The target is 3-hydroxylacyl-ACP dehydratase from Acidithiobacillus.

Target sequence: MSIGRQWISDHLPHKGDMLLLDCVERWDDEQILCVASSHRSASNPLRVAGRLGAICAVEYAAQSMAVHDALVRAEDGGEPQRTGAGYLASVRELCMEITRLDDIEGDLAVSATRLAAHSSLLYNFAISADRRILVKGRIIIFVAAQQEAPDV

Starting minibinder: ETYVTIKTTKEGNQIVVEVTVEKDGEIKTITIYIWRYPDGSIDIDVQIDDDDNDADWLYAAALFVIKNDDDEDDEIIQLAALIILLLAI

In silico complex, binder last:
Amino acid sequence: MSIGRQWISDHLPHKGDMLLLDCVERWDDEQILCVASSHRSASNPLRVAGRLGAICAVEYAAQSMAVHDALVRAEDGGEPQRTGAGYLASVRELCMEITRLDDIEGDLAVSATRLAAHSSLLYNFAISADRRILVKGRIIIFVAAQQEAPDV
Amino acid sequence: ETYVTIKTTKEGNQIVVEVTVEKDGEIKTITIYIWRYPDGSIDIDVQIDDDDNDADWLYAAALFVIKNDDDEDDEIIQLAALIILLLAI
């Protein structure tokens, strides 16, 4: 049984059309695969002049990471974290094989793999359609839940 | 009222986008560092004021940047706006 849009809506701060994901197809403690169709929607708020740029894939990935974090926390018996304390620190090795998403006819497969979860969340991500990778990269989010020693 | 100012500086393969947002007498700055490499890959670093930026404020700034992109086909402004939007998560 996949996790549907209502669950995602309840666990992310994103509302209405800013919620880009349709469902979670599968996940475990290291990986998540989400499905999205909002790239075809004319009401997608990230469209500029009717086009949804390929860079928007990073937002799809970020939402998938947030969903994954909420799922892992809920499975461990903790409360899903609803915090504004997470900040995107960097994107690395971002590769876009296309320029826009809005003309992709198939659903987007949004995959994310957690590489580390310490004072920051580190994920590899890939957006694909029709078994072809369209965008990939690595995202680092700083989370204020863990304090390291002061710089000396 | 909200005022958004964007300043772009290019040096070699690095692009620096400074977004200054003034709202209700408060001024906040978001600096986005973008590197484009010959193989087509992109690296991005984001620096914000470490004050408690709420998501609504960052979201509004990103939409202002997107809406006010009159610089023709300047991909850099669109990239900066999307990165600011990503800070709202």

Every structure and binding outcome here is a computed prediction, and none has been measured.

Q: What happens to binding in the N53E variant?

A: It likely stays put. The binder's loop residue Asn53 only grazes target Tyr87, and glutamate finds no lasting partner, so little seems to be at stake. The starting sequence remains the working design.

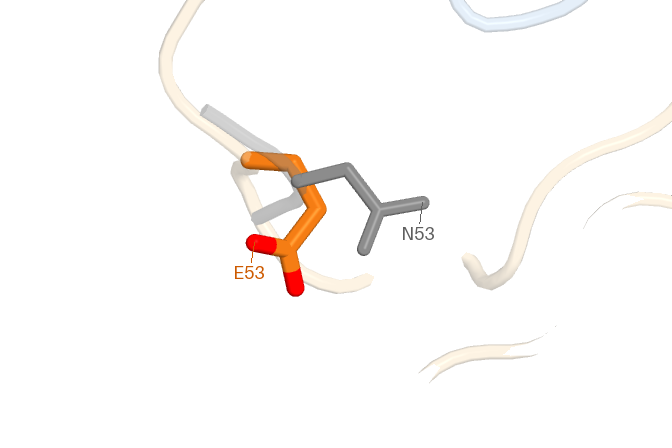
N53E, with no target residue near enough to draw; close-ups show old side chains in gray, new ones in orange and target residues in blue. The close-ups each come from a single predicted structure, whose polar contacts are dashed; a bond that most other predictions lack is treated as absent in the text.

Q: What verdict would you give I44F+L87I?

A: Neutral; predicted binding is flat. On the binder's fourth strand, Phe44 keeps isoleucine's backbone hydrogen bonds to target Val91 and Arg92 and still rests against Val91. On its second helix, Ile87 gives up leucine's contact with target Leu88. Both positions stay hydrophobic, which may explain the tolerance. Neither swap is kept.

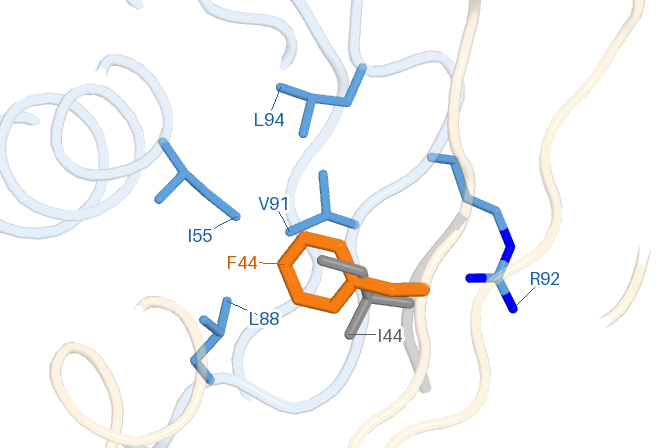
I44F with target Ile55, Leu88, Val91, Arg92 and Leu94.

Q: How would you rate D45R as a change to binding?

A: Harmful, most likely. The binder's Asp45, on the fourth strand, forms a salt bridge with target Arg92. Arginine reverses the charge and lies against target Leu88 and Pro150 instead, while neighbouring Ile44 loses its backbone bond to Arg92. Giving up the charge pair probably causes the decline, and Asp45 stays.

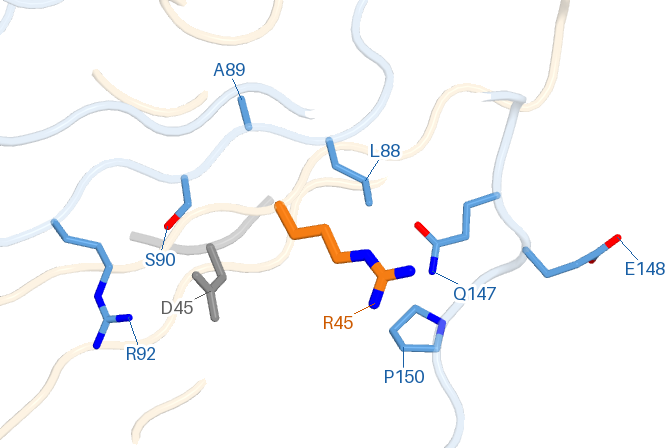
D45R with target Leu88, Ser90, Arg92 and Pro150.

Q: Is the interaction likely to be reinforced by I44R+D45S?

A: No, it is likely undermined severely. The variant has no reliable modelled placement on the target. Arginine puts a charge where the binder met hydrophobic target Val91, and serine cannot form the salt bridge to target Arg92. Either could be responsible, and both are dropped.

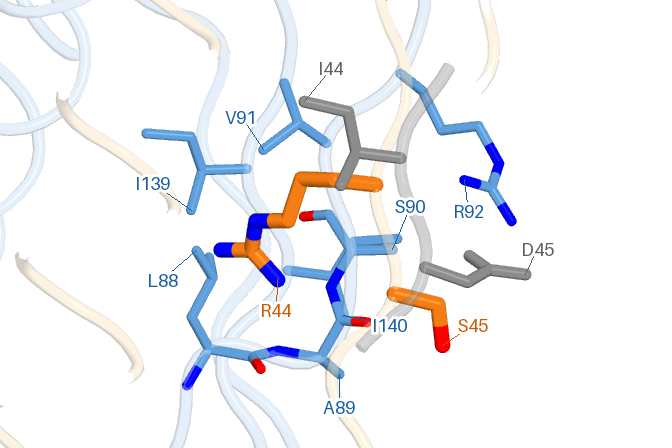
I44R+D45S laid onto the earlier design's pose, with target Ser90, Val91 and Arg92.

Q: If you tried Q78W+I89R, what would you anticipate?

A: Essentially no predicted change. In the binder's second helix, Gln78 only skims target Val48, whereas tryptophan leans on target Arg51. At the binder's tip, Ile89 touches target His14 and Ala62; arginine keeps the His14 contact and adds a hydrogen bond to it, but leaves Ala62. The new contacts bring no apparent net benefit, so the working design is unchanged.

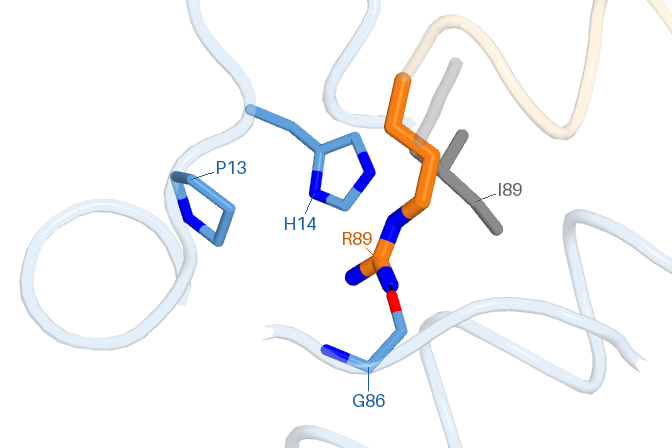
I89R, with the old binder laid onto the new pose, beside target Pro13, His14 and Gly86.

Q: What happens to binding with I66L?

A: It likely goes up. In the binder's first helix, Ile66 sits against target Val48, while leucine meets Leu46 on the same target loop. Elsewhere, binder Asp45 gains a hydrogen bond to target Ser90 and binder Val46 settles against target Ala89, though contacts with target Glu59 and His14 are lost. Leucine branches farther from the backbone, which suits a helix and may seat the binder better. This becomes the working design.

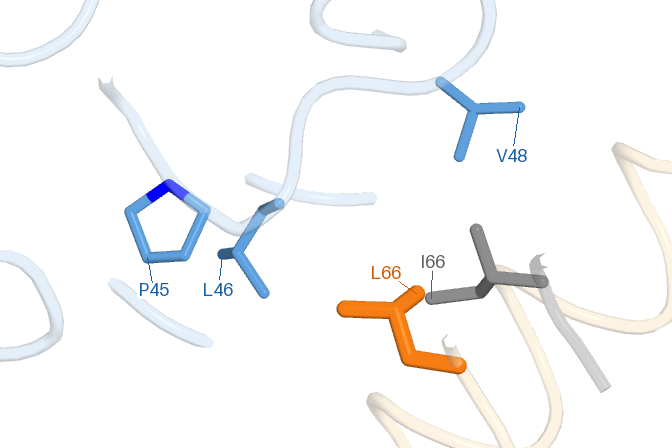
I66L with target Pro45, Leu46 and Val48.

Q: What is your verdict on D43Q?

A: Strongly unfavourable; predicted binding drops sharply. On the fourth strand, binder Asp43 lies against target Arg92 and hydrogen-bonds to the backbone of target Glu93. Glutamine keeps only the first contact, the binder moves, and its Ile44 loses the backbone bond to Arg92. The longer side chain may be unable to place its polar end correctly. Asp43 stays.

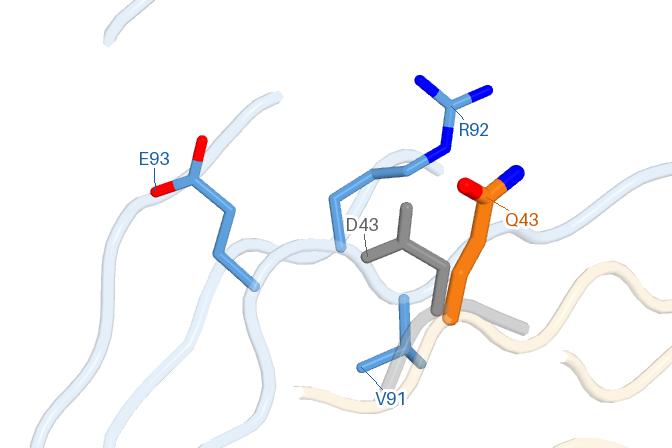
D43Q with target Val91, Arg92 and Glu93.

Q: How does A88V rate?

A: Most likely harmful. The binder's Ala88, in its closing loop, brushes target Pro13, and valine makes similarly faint contact with target His14 and Gly86. Yet the binder repositions, losing contacts that include Asp45's hydrogen bond to target Ser90. A branched side chain may be awkward here, so alanine is retained.

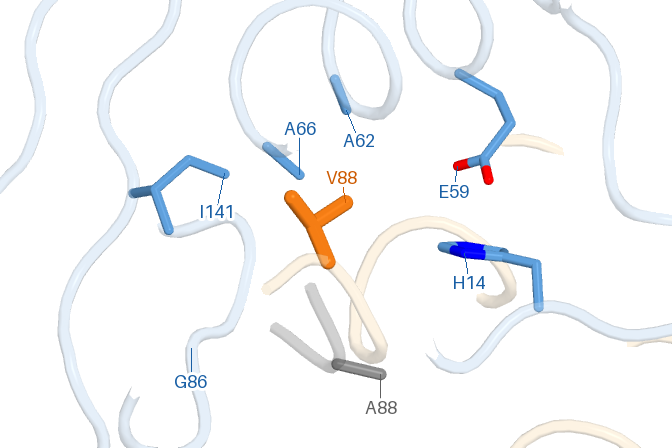
A88V with target His14, Glu59, Ala62 and Gly86.

Q: Would V46T+Y59M reinforce the interaction?

A: Yes, it is likely reinforced. On the fourth strand, Thr46 preserves valine's packing and backbone pairing with target Ala89, and its hydroxyl adds a hydrogen bond to that residue's backbone. In the first helix, flexible Met59 covers target His14 and Met18, as tyrosine did. Binder Ala55 now meets target Pro13 and binder Lys67 bonds to the backbone of target Pro45, while binder Gln78 loses its hold on that loop. The credit cannot be divided, and both swaps join I66L in the working design.

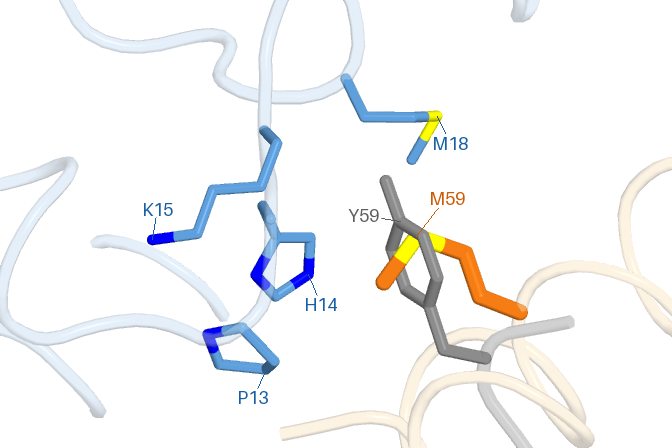
Y59M with target Pro13, His14, Lys15 and Met18.

Q: What would you expect from A55K+L85F?

A: A steep predicted decline. In the binder's first helix, Ala55 fits against target Pro13, but lysine merely grazes target Gly86. In the second, Leu85 touches target Met18, Leu46 and Glu59, while phenylalanine keeps only Leu46. Either larger side chain could spoil a close fit, and neither is adopted.

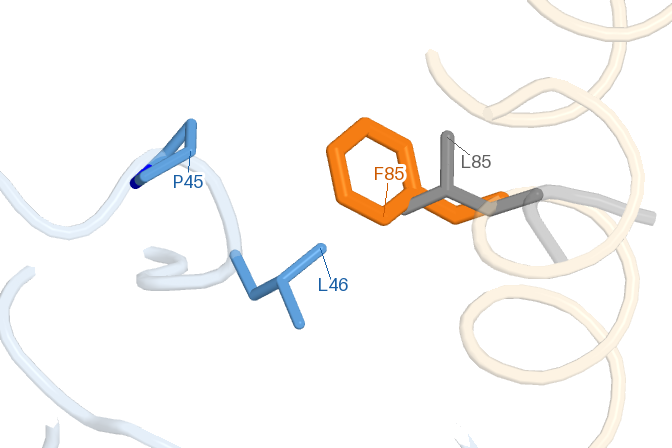
L85F, with the old binder laid onto the new pose, beside target Pro45 and Leu46.

Q: What does D45Y do to binding?

A: It likely goes down a long way. Tyrosine rests against target Leu88, abandoning aspartate's salt bridge to target Arg92 and hydrogen bond to Ser90. Binder Ile42 also comes away from target Leu94. As with arginine, new packing seems a poor substitute for an acid, and the swap is dropped.

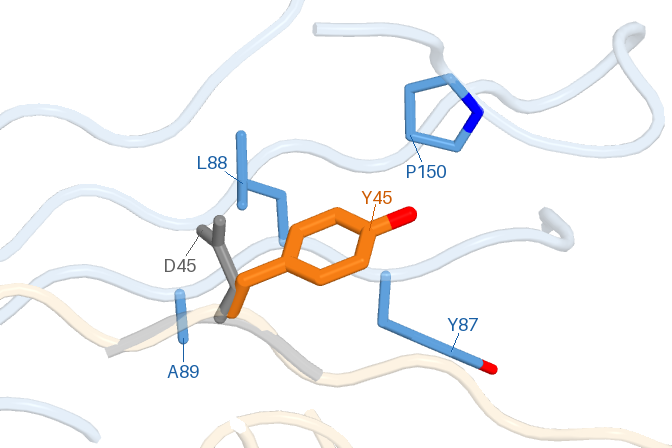
D45Y, with the old binder laid onto the new pose, beside target Tyr87, Leu88, Ala89 and Pro150.

Q: What verdict does I42L+Q78D get?

A: Very unfavourable; expected binding falls heavily. On the fourth strand, Leu42 keeps isoleucine's backbone bonds to target Glu93 and Leu94 and its packing with Leu94. Binder Asp78 loses glutamine's light contacts with target Val48, Gly53 and Ile55. Farther off, the binder loses contacts with target Ser90, Pro13 and His14. The small local changes do not explain so large a drop or show which swap causes it. Both are discarded.

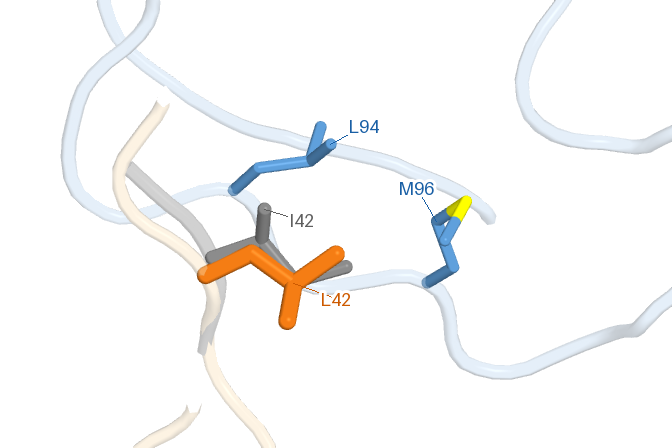
I42L with target Leu94 and Met96.

Q: How would you rate D45E?

A: Neutral, most likely. Glutamate keeps the salt bridge to target Arg92, and binder Asp43 forms one too, although the bond to target Ser90 and some of binder Ile44's contacts disappear. Of the replacements tried at position 45, only this acid holds its ground, suggesting that charge matters more than length. The working design keeps aspartate.

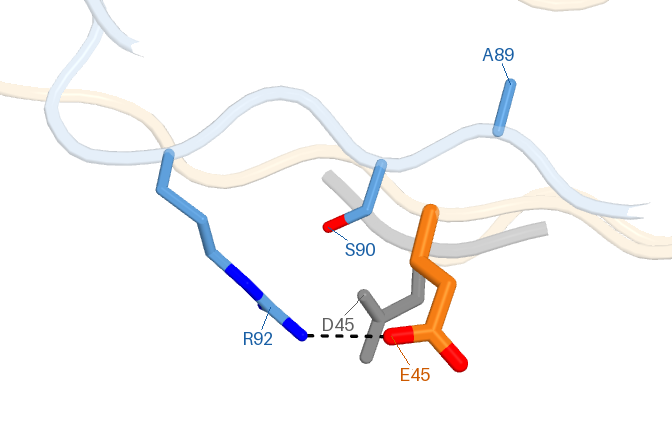
D45E with target Ala89, Ser90 and Arg92.

Q: Is D43N likely to reinforce the interaction?

A: No, it is likely left as is. Asparagine reproduces aspartate's contact with target Arg92 and its hydrogen bond to the backbone of target Glu93. Since glutamine is also neutral but fares far worse, length appears to matter more than charge at position 43. The swap is not carried forward.

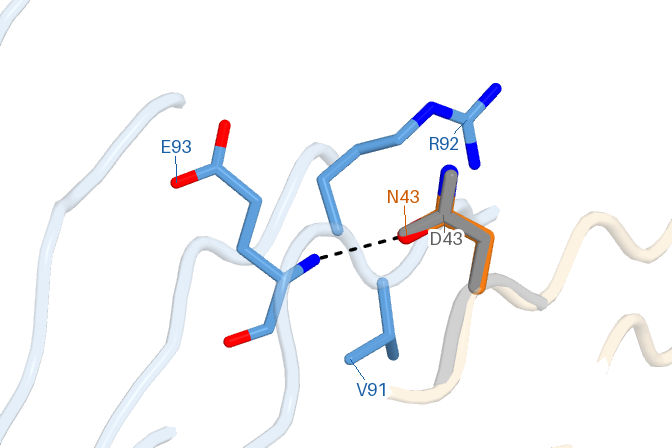
D43N with target Val91, Arg92 and Glu93.

Q: If you tried L85F alone, what would you anticipate?

A: A large predicted decline. Phenylalanine still reaches target Met18 and Leu46 but loses Glu59, and binder Ala88 loses its backbone hydrogen bond to target His14. The rigid ring probably fits less well than leucine. This swap could account for the earlier drop with A55K+L85F, leaving lysine's own effect unknown. Leu85 stays.

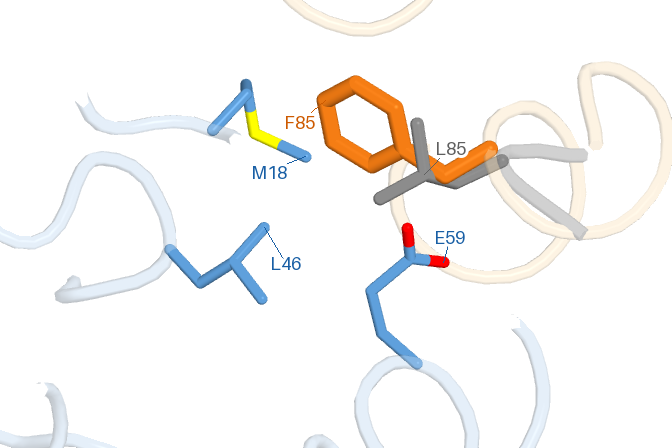
L85F with target Met18, Leu46 and Glu59.

Q: What happens to binding in the L87S variant?

A: It likely falls sharply. In the working design, binder Leu87 lies along target Gly86, Tyr87, Leu88 and Ala89 and makes a backbone hydrogen bond to Gly86. Serine loses that bond and only skims the stretch. Isoleucine was tolerated in an earlier double swap, so hydrophobic bulk seems to be what is missing. Leucine is retained.

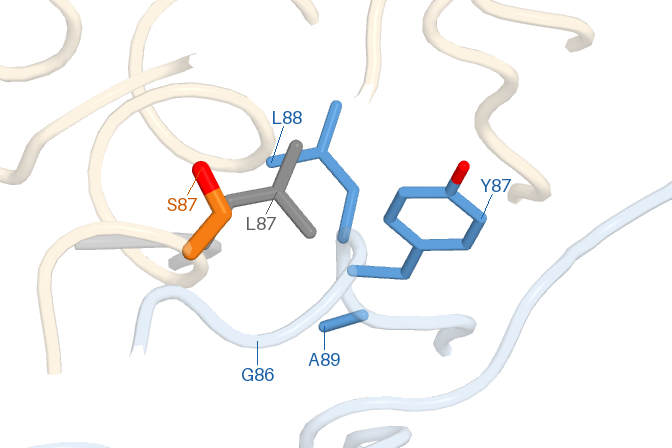
L87S with target Gly86, Tyr87, Leu88 and Ala89.

The best design overall carries V46T+Y59M+I66L. It has a confidently modelled interface and is predicted to bind far better than the start.

Final sequence: ETYVTIKTTKEGNQIVVEVTVEKDGEIKTITIYIWRYPDGSIDIDTQIDDDDNDADWLMAAALFVLKNDDDEDDEIIQLAALIILLLAI

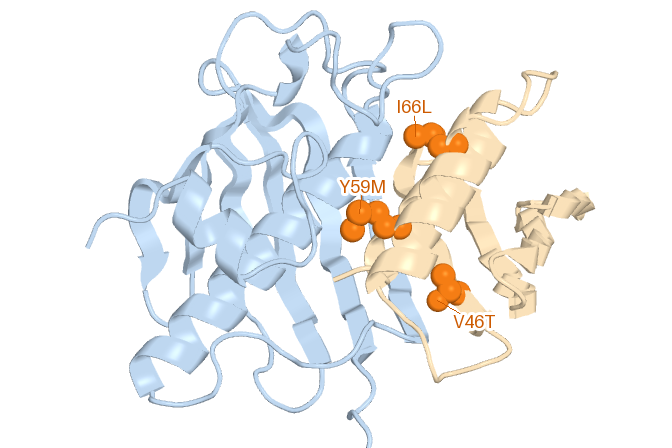
The whole final complex, with the target in pale blue, the binder in pale orange and side chains that differ from the start as orange spheres.

The predictions favor a binder whose strand pairs with the target's strand from Ala89 to Leu94. Along it, they favor hydrophobic side chains at binder positions 42 and 44, a short aspartate or asparagine at 43, and an acid at 45 facing target Arg92. Threonine at 46 offers both packing and a hydrogen bond to target Ala89, though its gain comes jointly with Met59.

On the binder's helices, the predictions favor nonpolar side chains of moderate size: Met59 against target His14 and Met18, Leu66 against target Leu46 and Val48, Leu85 against target Met18, Leu46 and Glu59, and Leu87 along target Gly86 to Ala89. They argue against removing the negative charge at binder position 45, lengthening 43 to glutamine, enlarging 85 to phenylalanine or 88 to valine, and shrinking 87 to serine.